# Reshaping a nanobody CDR3 against a MazF-family toxin

## The target and its site

The target was a toxin of the type II toxin-antitoxin PemK/MazF family from Chloroflexota, possibly a single domain of the full protein. Toxins of this family typically cut RNA and are held in check by a partner antitoxin.

Target sequence: MPSSTTYEAGDVVLVWFRFSGGKGAKKRPAVILSVDPYHRSRADTIIIALTTKMQNAYFGDYDLLDWQAAGLPSPSRSKGVIQTIERATIERVFGQLSARDMAALRDSVRLILGL

The binder was a nanobody, a single antibody domain of 118 residues.

Starting binder sequence: EVQLVESGGGLVQPGGSLRLSCTASGMSSDRFKMGWYRQAPGNQRELAATIDSEGSIKYADSVKGRFTISRDKNTVYLQMNSLKPEDTAVYYCHLDIDINEFYGEMYWGQGTQVTVSS

Predicted complex (target, then binder):
């Protein structure tokens, strides 16, 4: 188990996503959205999924500019799959989004949530 | 769409044998591991046996020497010999697709009851 004792907003991590209604799961990269005060108050973190499926953009999707610097192996897009998970279930950290990608991702999340 | 079709199971006396099978279809990669996990009432699901695409086999200590897993293409078989009451559980076919270090998928079958009556 990687022993990173803290996670930060913008960390690119490996997590499992369960299929809705199904008997399966997918393991894939995600970005931590939640901030340090949230993490200090509970065991959870809030993440948004990344995908390499770039064919069709959906409302609120954002194509990462600096995916390679973030530790990802190919062009990646945030999708509107947001989940709360226990931090202990994170399998590892690949890296962190660049400042410009994190800012743009936050804008996309505000748009999705109507904030 | 990935599908798992399980068969086998049932009720046997201690010392008896059963053979489980599971056929997988619809996989997105040829690198996959299949096998069975089992769950007795009140317990967490635990590994029984797995076999990967390279033929590497892993058994739980509790079944080693009594269970034999084998694979024919996308079908795996679990030969369960010298069955004991503690082998009573629901056996779930498990498919683990290793796409790469960043992506993977796993699937569970619907489960097959094995009951060993004393």
């Amino acid at each position: 188990m990687p022993s990173s004792t803290t996670y930060e907003a913008g960390d690119v991590v490996l997590v499992w996503f369960r299929f809705s209604g199904g008997k399966g799961a997918k393991k894939r990269p995600a970005v931590i959205l939640s901030v340090d005060p949230y993490h200090r108050s509970r065991a959870d973190t809030i993440i948004i999924a990344l995908t390499t499926k770039m064919q069709n953009a959906y409302f609120g999707d954002y194509d990462l500019l600096d995916w390679q610097a973030a530790g990802l192996p190919s062009p990646s897009r945030s999708k509107g799959v947001i989940q709360t998970i226990e931090r202990a279930t994170i399998e590892r950290v690949f890296g962190q989004l660049s400042a410009r990608d994190m800012a743009a991702l936050r804008d996309s999340v505000r748009l999705i949530l109507g904030l | 769409e990935v599908q798992l079709v399980e068969s086998g199971g049932g009720l046997v006396q201690p010392g008896g044998s059963l053979r489980l099978s599971c056929t997988a279809s619809g996989m997105s990669s040829d690198r996959f591991k299949m096998g069975w996990y089992r769950q007795a009432p009140g317990n967490q699901r635990e590994l029984a046996a797995t076999i990967d695409s390279e033929g590497s086999i892993k058994y739980a200590d509790s079944v080693k020497g009594r269970f034999t897993i084998s694979r024919d293409k996308n079908t795996v078989y679990l030969q369960m010999n010298s069955l004991k009451p503690e082998d009573t559980a629901v056996y779930y076919c498990h498919l683990d697709i290793d796409i790469n270090e960043f992506y993977g998928e796993m699937y569970w079958g619907q489960g097959t009851q094995v009951t060993v009556s004393s």

Residues of both chains are numbered sequentially along the sequences shown, not by an antibody scheme. The structures and the rankings were both computed by a structure prediction model; nothing here was measured in a laboratory.

The site combined greasy and basic character. Target strands supplied W16, A25, K26, K27, R28, P29 and F94, while F19, K23 and P73 lay in loops. The starting nanobody met this surface mainly with its third hypervariable loop, CDR3. Binder F102 sat against P73 and F94, Y103 covered R28 and P29, E105 lay along K26, M106 rested on W16 and A25, and Y107 covered F19. Backbone hydrogen bonds joined G104 to K27, M106 to A25, and the framework residue W108 to K23.

Each round below changed one or two binder residues in the best design so far, called the parent.

## Round 1: F102W

The first mutation replaced F102, in CDR3, with tryptophan. The variant ranked better than the starting design and became the parent. The phenylalanine had packed against P73 and F94 of the target. W102 kept both neighbours, added P29, and formed a side-chain hydrogen bond to the backbone of G71. The likely reason is size: a larger aromatic ring can cover more of a nonpolar patch.

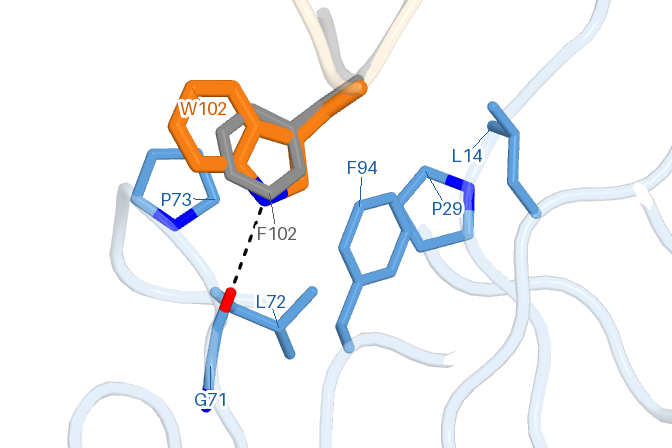
F102W in close-up, with the old side chain in gray, the new one in orange and target residues, including P29, G71, P73 and F94, in blue. Here and below, any dashes link polar atoms that lie close in one sampled model; the text follows the consensus of the predictions, so the two can differ.

## Round 2: Y103L

Y103, the next residue along CDR3, was changed to leucine. This ranked far worse, and the parent stayed as it was. In the parent, Y103 lay over the target's R28 and P29; the model could not place L103 with any confidence. Leucine is nonpolar but has no aromatic ring, and an aromatic ring is a good partner for both arginine and proline, which may explain the loss.

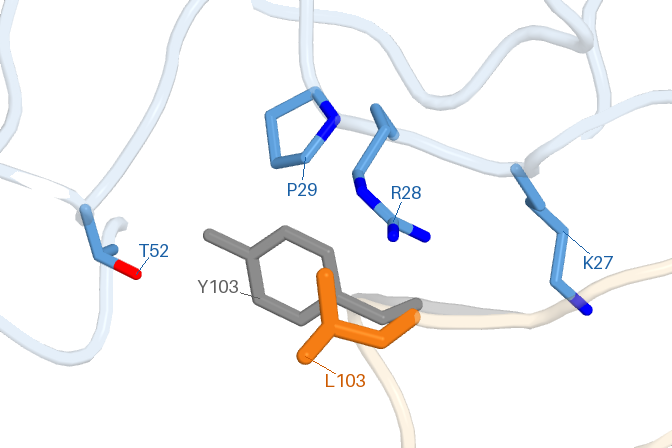
Y103L in close-up, with target residues K27, R28, P29 and T52.

## Round 3: G104A

Here G104 became alanine, adding a single methyl group. The variant came out ahead in the prediction and was carried forward as the new parent. The backbone hydrogen bond between position 104 and K27 of the target survived, and the new methyl also packed against K27. A plausible reading is that the small side chain added contact without disturbing the bond already there.

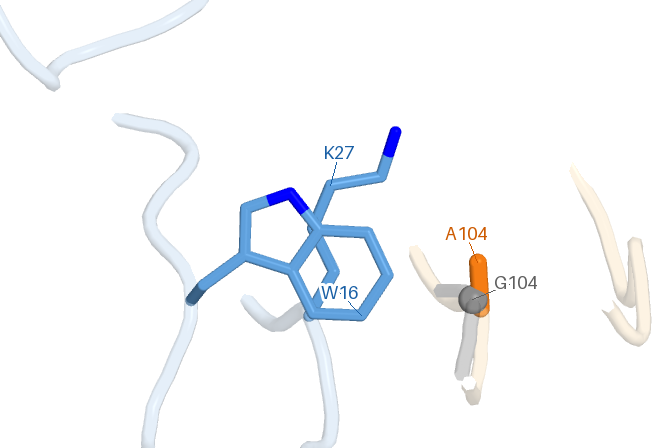
G104A in close-up, with target residues W16 and K27.

## Round 4: Y103R and Y107N

Two CDR3 tyrosines were replaced together, Y103 by arginine and Y107 by asparagine. Predicted binding was much reduced, so the parent was retained. Y103 had covered R28 and P29, and Y107 had covered F19; neither replacement settled into a reliable position. Both mutations removed an aromatic ring, and the arginine also brought positive charge to a basic stretch of the target, so either could have done harm. The round cannot divide the blame.

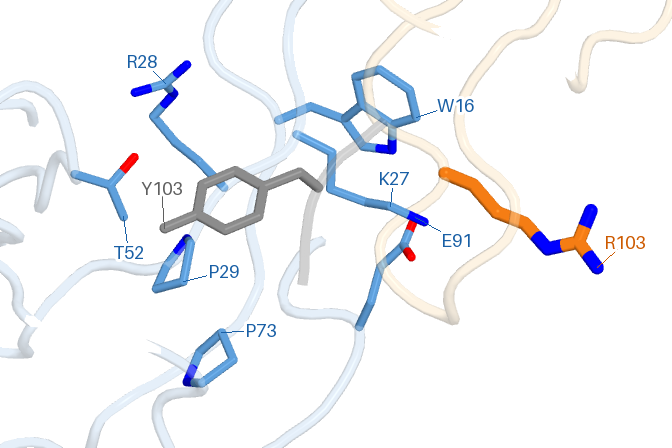
Y103R laid onto the earlier design's pose, with target residues including K27, R28, P29 and T52.

## Round 5: Y107F

Y107 was then changed alone, to phenylalanine, which removes only the hydroxyl group. The variant ranked worse and was not kept. The contacts hardly account for this, since F107 packed on the target's F19 just as the tyrosine had. The missing hydroxyl is the only chemical difference, but no contact showed what it had been doing.

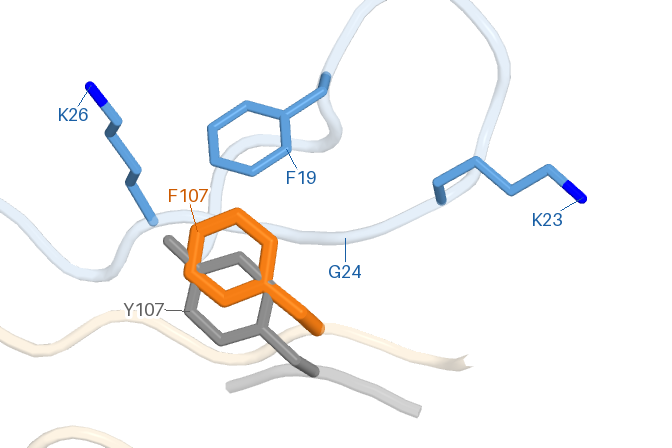
Y107F in close-up, with target residues F19, K23, G24 and K26.

## Round 6: E101R and A104S

This round paired a charge reversal at E101 with serine at A104. It fell behind the parent, which stood. In the parent, E101 formed a salt bridge with the target's R92; R101 instead placed like charge close to that arginine. S104 kept the backbone hydrogen bond to K27 but lost the packing that alanine had provided. Repulsion at R92 is a reasonable suspect, though the serine may have contributed too.

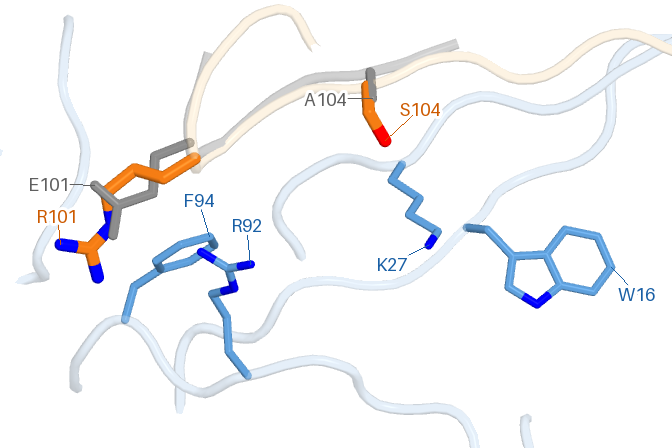
E101R and A104S in close-up, with target residues W16, K27, R92 and F94.

## Round 7: E101Y and Y107F

E101 was next changed to tyrosine, alongside a second use of Y107F. The pair ranked worse, leaving the parent in place. Y101 gave up the salt bridge with R92 but packed on R92 and F94, and its backbone hydrogen bonded to R92. F107 again stayed on F19. Since Y107F had already ranked worse alone, the result may say little against an aromatic residue at position 101.

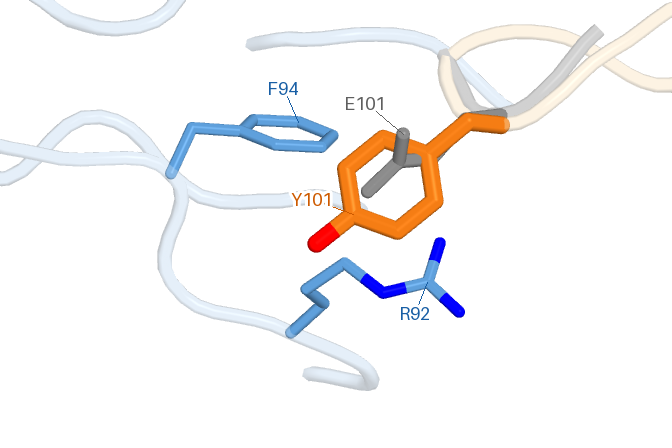
E101Y in close-up, with target residues R92 and F94.

## Round 8: M106E

M106, whose long nonpolar side chain rested on W16 and A25 of the target, was replaced by glutamate. The variant ranked far worse and was dropped. E106 still touched W16, kept the backbone hydrogen bond to A25 and gained a salt bridge with R18, but its packing on A25 disappeared. The likely cost was putting a charged group where a greasy one had been, a cost the new salt bridge did not appear to repay.

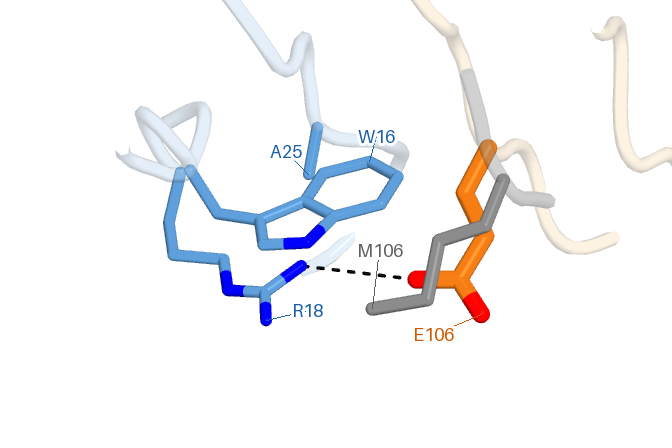
M106E in close-up, with target residues W16, R18 and A25.

## Round 9: Y103I

Isoleucine was tried at position 103, again in place of the tyrosine over R28 and P29. This too came out far behind, and the parent was unchanged. The model found no dependable placement for I103. As with leucine, the lost aromatic ring offers the simplest explanation.

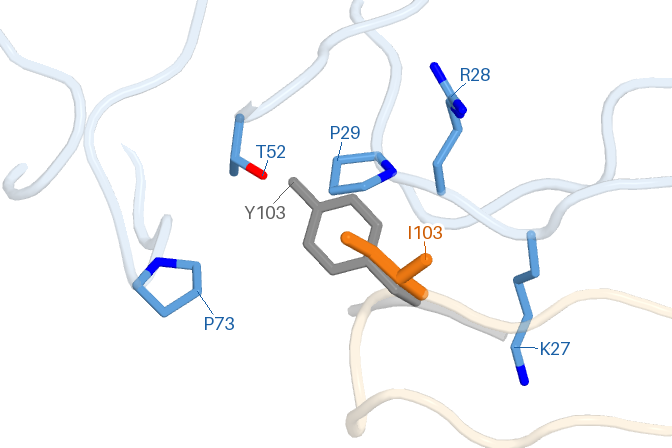
Y103I in close-up, with target residues K27, R28, P29, T52 and P73.

## Round 10: A104W and M106L

A104 was enlarged to tryptophan while M106 was changed to leucine. Predicted binding fell sharply, and the parent was kept. Alanine had packed on K27 and methionine on W16 and A25, each with a backbone hydrogen bond to the target; in the variant, neither residue was confidently positioned. Tryptophan is very bulky for a place that had held only a methyl group, which may be the cause, but leucine's share is unknown.

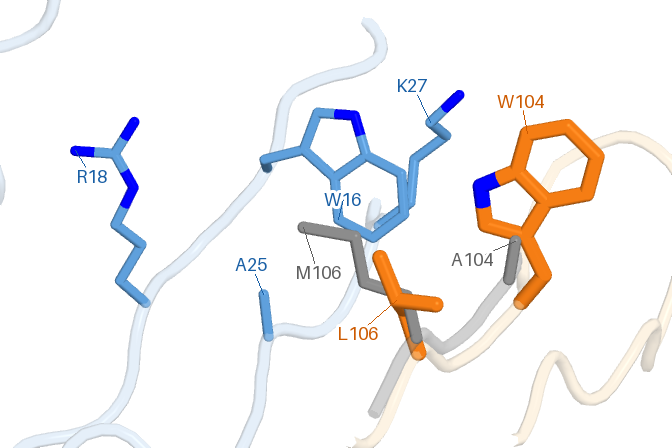
A104W and M106L in close-up, with target residues W16, R18, A25 and K27.

## Round 11: E105Q

E105 was changed to glutamine, which has nearly the same shape but no charge. The variant ranked worse and was set aside. Q105 packed on the target's K26 as the glutamate had, so the listed contacts do not separate the two. The lost negative charge beside a lysine is the probable reason.

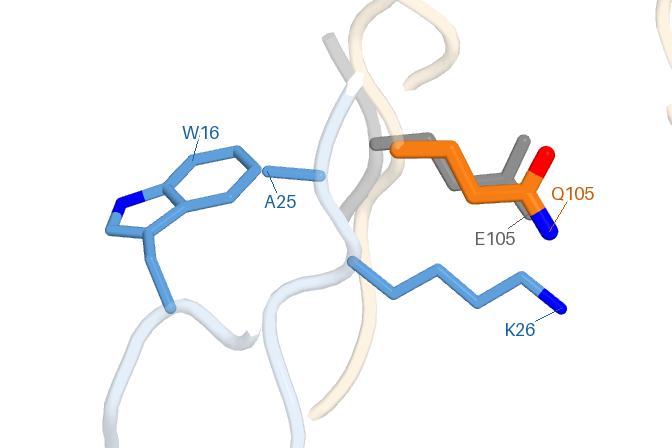
E105Q in close-up, with target residues W16, A25 and K26.

## Round 12: E105D

The same glutamate was next shortened to aspartate, which keeps the charge. This ranked far worse, and the parent remained. D105 no longer packed on K26; it formed a salt bridge with R28, and the backbone of A104 gained a hydrogen bond to R28. Despite these polar gains, the shorter side chain may simply have been unable to cover K26.

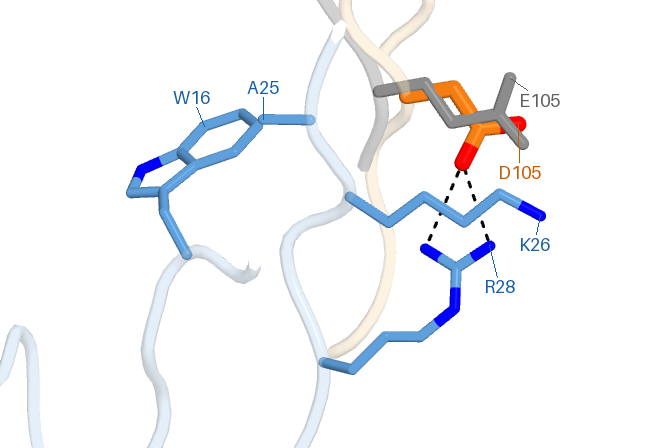
E105D in close-up, with target residues W16, A25, K26 and R28.

## Round 13: Y103D and M106K

Aspartate at Y103 was combined with lysine at M106. The double variant came out far behind and was rejected. D103 exchanged packing on R28 and P29 for a salt bridge with R28, while W102 lost its side-chain hydrogen bond to the backbone of G71. K106 kept every contact of the methionine. The loss of the tyrosine's aromatic surface is therefore the readier explanation, but lysine was never tested alone.

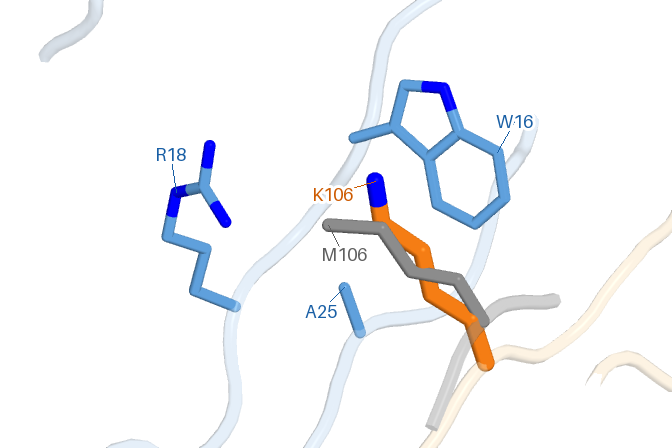
M106K in close-up, with target residues W16, R18 and A25.

## Round 14: Y103V

Valine, a small branched side chain, was placed at position 103. It ranked far worse, so the parent stood. V103 touched K26 rather than R28 and P29. Its neighbour W102 lost both its packing on P29 and its hydrogen bond to G71, although A104 gained contact with W16 and E105 a salt bridge with K26. Valine is probably too small to replace the tyrosine's coverage.

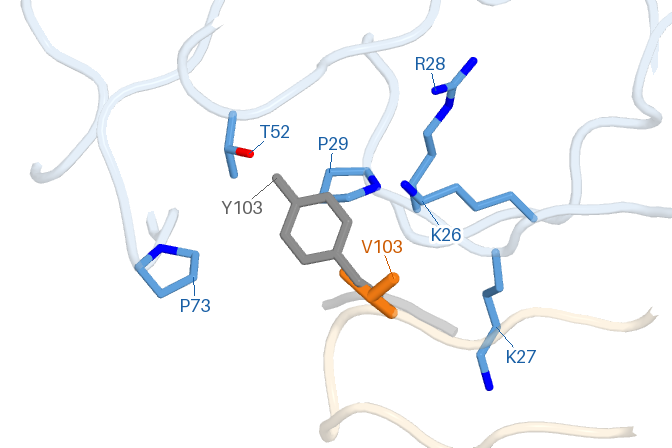
Y103V in close-up, with target residues including K26, R28, P29 and P73.

## Round 15: D96H and E101W

Two acidic residues were replaced, D96 by histidine and E101 by tryptophan. The double variant ranked better and became the new parent. D96 had made no steady contact with the target, whereas H96 packed on W16. W101 gave up the salt bridge with R92 but packed on R92, P73 and F94. Nearby, W102 reached T52 while losing its hydrogen bond to G71, Y103 exchanged P29 for K26 while staying on R28, and A104 gained W16. The added aromatic surface probably outweighed the lost polar contacts, though the two mutations were not separated.

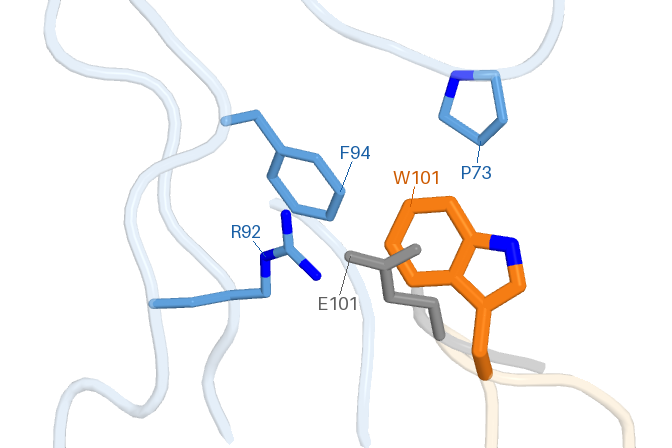
E101W in close-up, with target residues P73, R92 and F94.

## Round 16: H96K and E105L

The new histidine was changed to lysine, and E105 to leucine. The variant ranked worse than the parent, which was kept. K96 still packed on W16 but brought like charge close to K27. L105 stayed on K26 and added F19, while Y103 lost R28 and M106 lost A25. Both mutations made the loop less suited to a basic surface, one by adding positive charge and the other by removing negative charge, but their effects cannot be told apart.

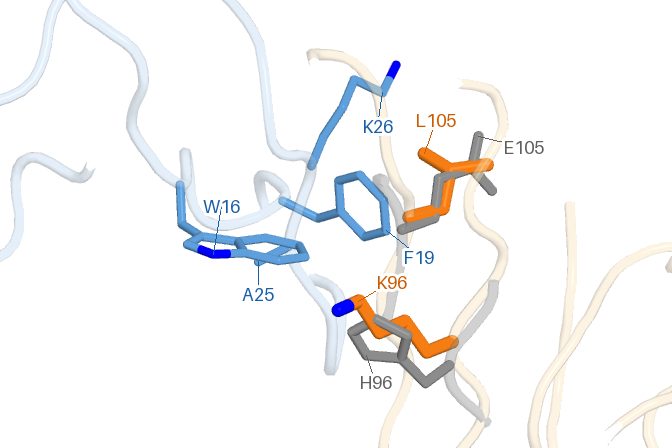
H96K and E105L in close-up, with target residues W16, F19, A25 and K26.

## Round 17: Y103I and Y107F

Two mutations seen before, Y103I and Y107F, were combined in the newer parent. Predicted binding was essentially unchanged, and the parent was retained. I103 made only slight contact with K26, K27 and T52, where the tyrosine had packed on K26 and R28. F107 held its place on F19, and E105 gained a salt bridge with K26. That new bridge may have offset the weaker contact at 103, and the surrounding loop also differed from the one in which each mutation had ranked worse alone.

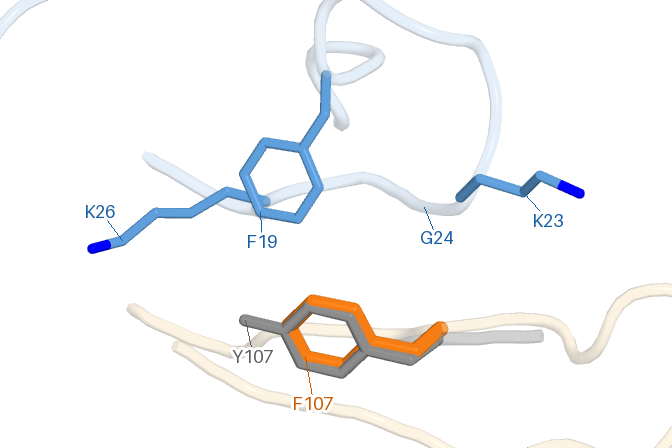
Y107F in close-up, with target residues F19, K23, G24 and K26.

## The final design

The best design was the parent from round 15, carrying D96H, E101W, F102W and G104A. It ranked far better than the starting nanobody, although the model was only moderately confident in the interface.

Final binder sequence: EVQLVESGGGLVQPGGSLRLSCTASGMSSDRFKMGWYRQAPGNQRELAATIDSEGSIKYADSVKGRFTISRDKNTVYLQMNSLKPEDTAVYYCHLHIDINWWYAEMYWGQGTQVTVSS

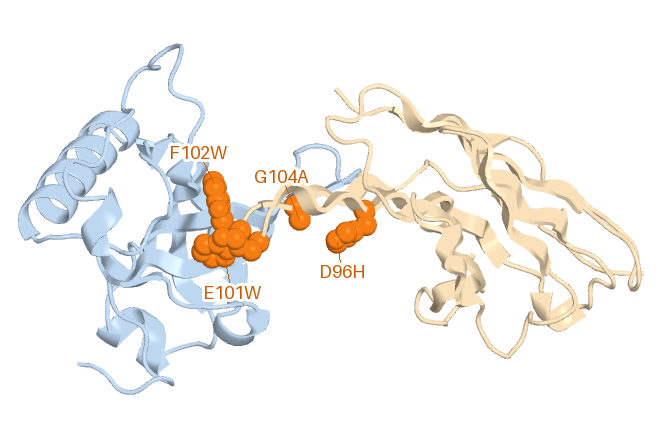
The whole final complex, with the target in pale blue, the binder in pale orange and the side chains that differ from the start as orange spheres.

## What this target wants from a binder

The predictions favor a CDR3 that lays aromatic surface over the target's nonpolar patches and keeps negative charge near its lysines. At position 102, tryptophan was preferred to phenylalanine against P73 and F94. Tryptophan at 101 suited the neighbouring R92 and F94, although it was tested only together with histidine at 96, which packed on W16. Arginine at 101 and lysine at 96 appeared in pairs that ranked worse, so adding positive charge near R92 or K27 looks unwise, if unproven.

Tyrosine was the safest choice at 103. Leucine, isoleucine and valine each ranked far worse there alone, yet isoleucine was tolerated beside Y107F once residues 96 and 101 had changed, so the need depends on context. At 107 an aromatic residue on F19 is favored, with tyrosine ahead of phenylalanine in the one direct comparison.

Position 104 favored a small side chain: alanine improved on glycine, while serine and tryptophan appeared only in losing pairs. At 105, glutamate's combination of length and charge suited K26 better than glutamine or aspartate did. At 106, methionine suited W16 and A25, and glutamate was strongly disfavored; leucine and lysine remain unresolved. Across the site, a new salt bridge was no guarantee of a better ranking when it came at the expense of packing.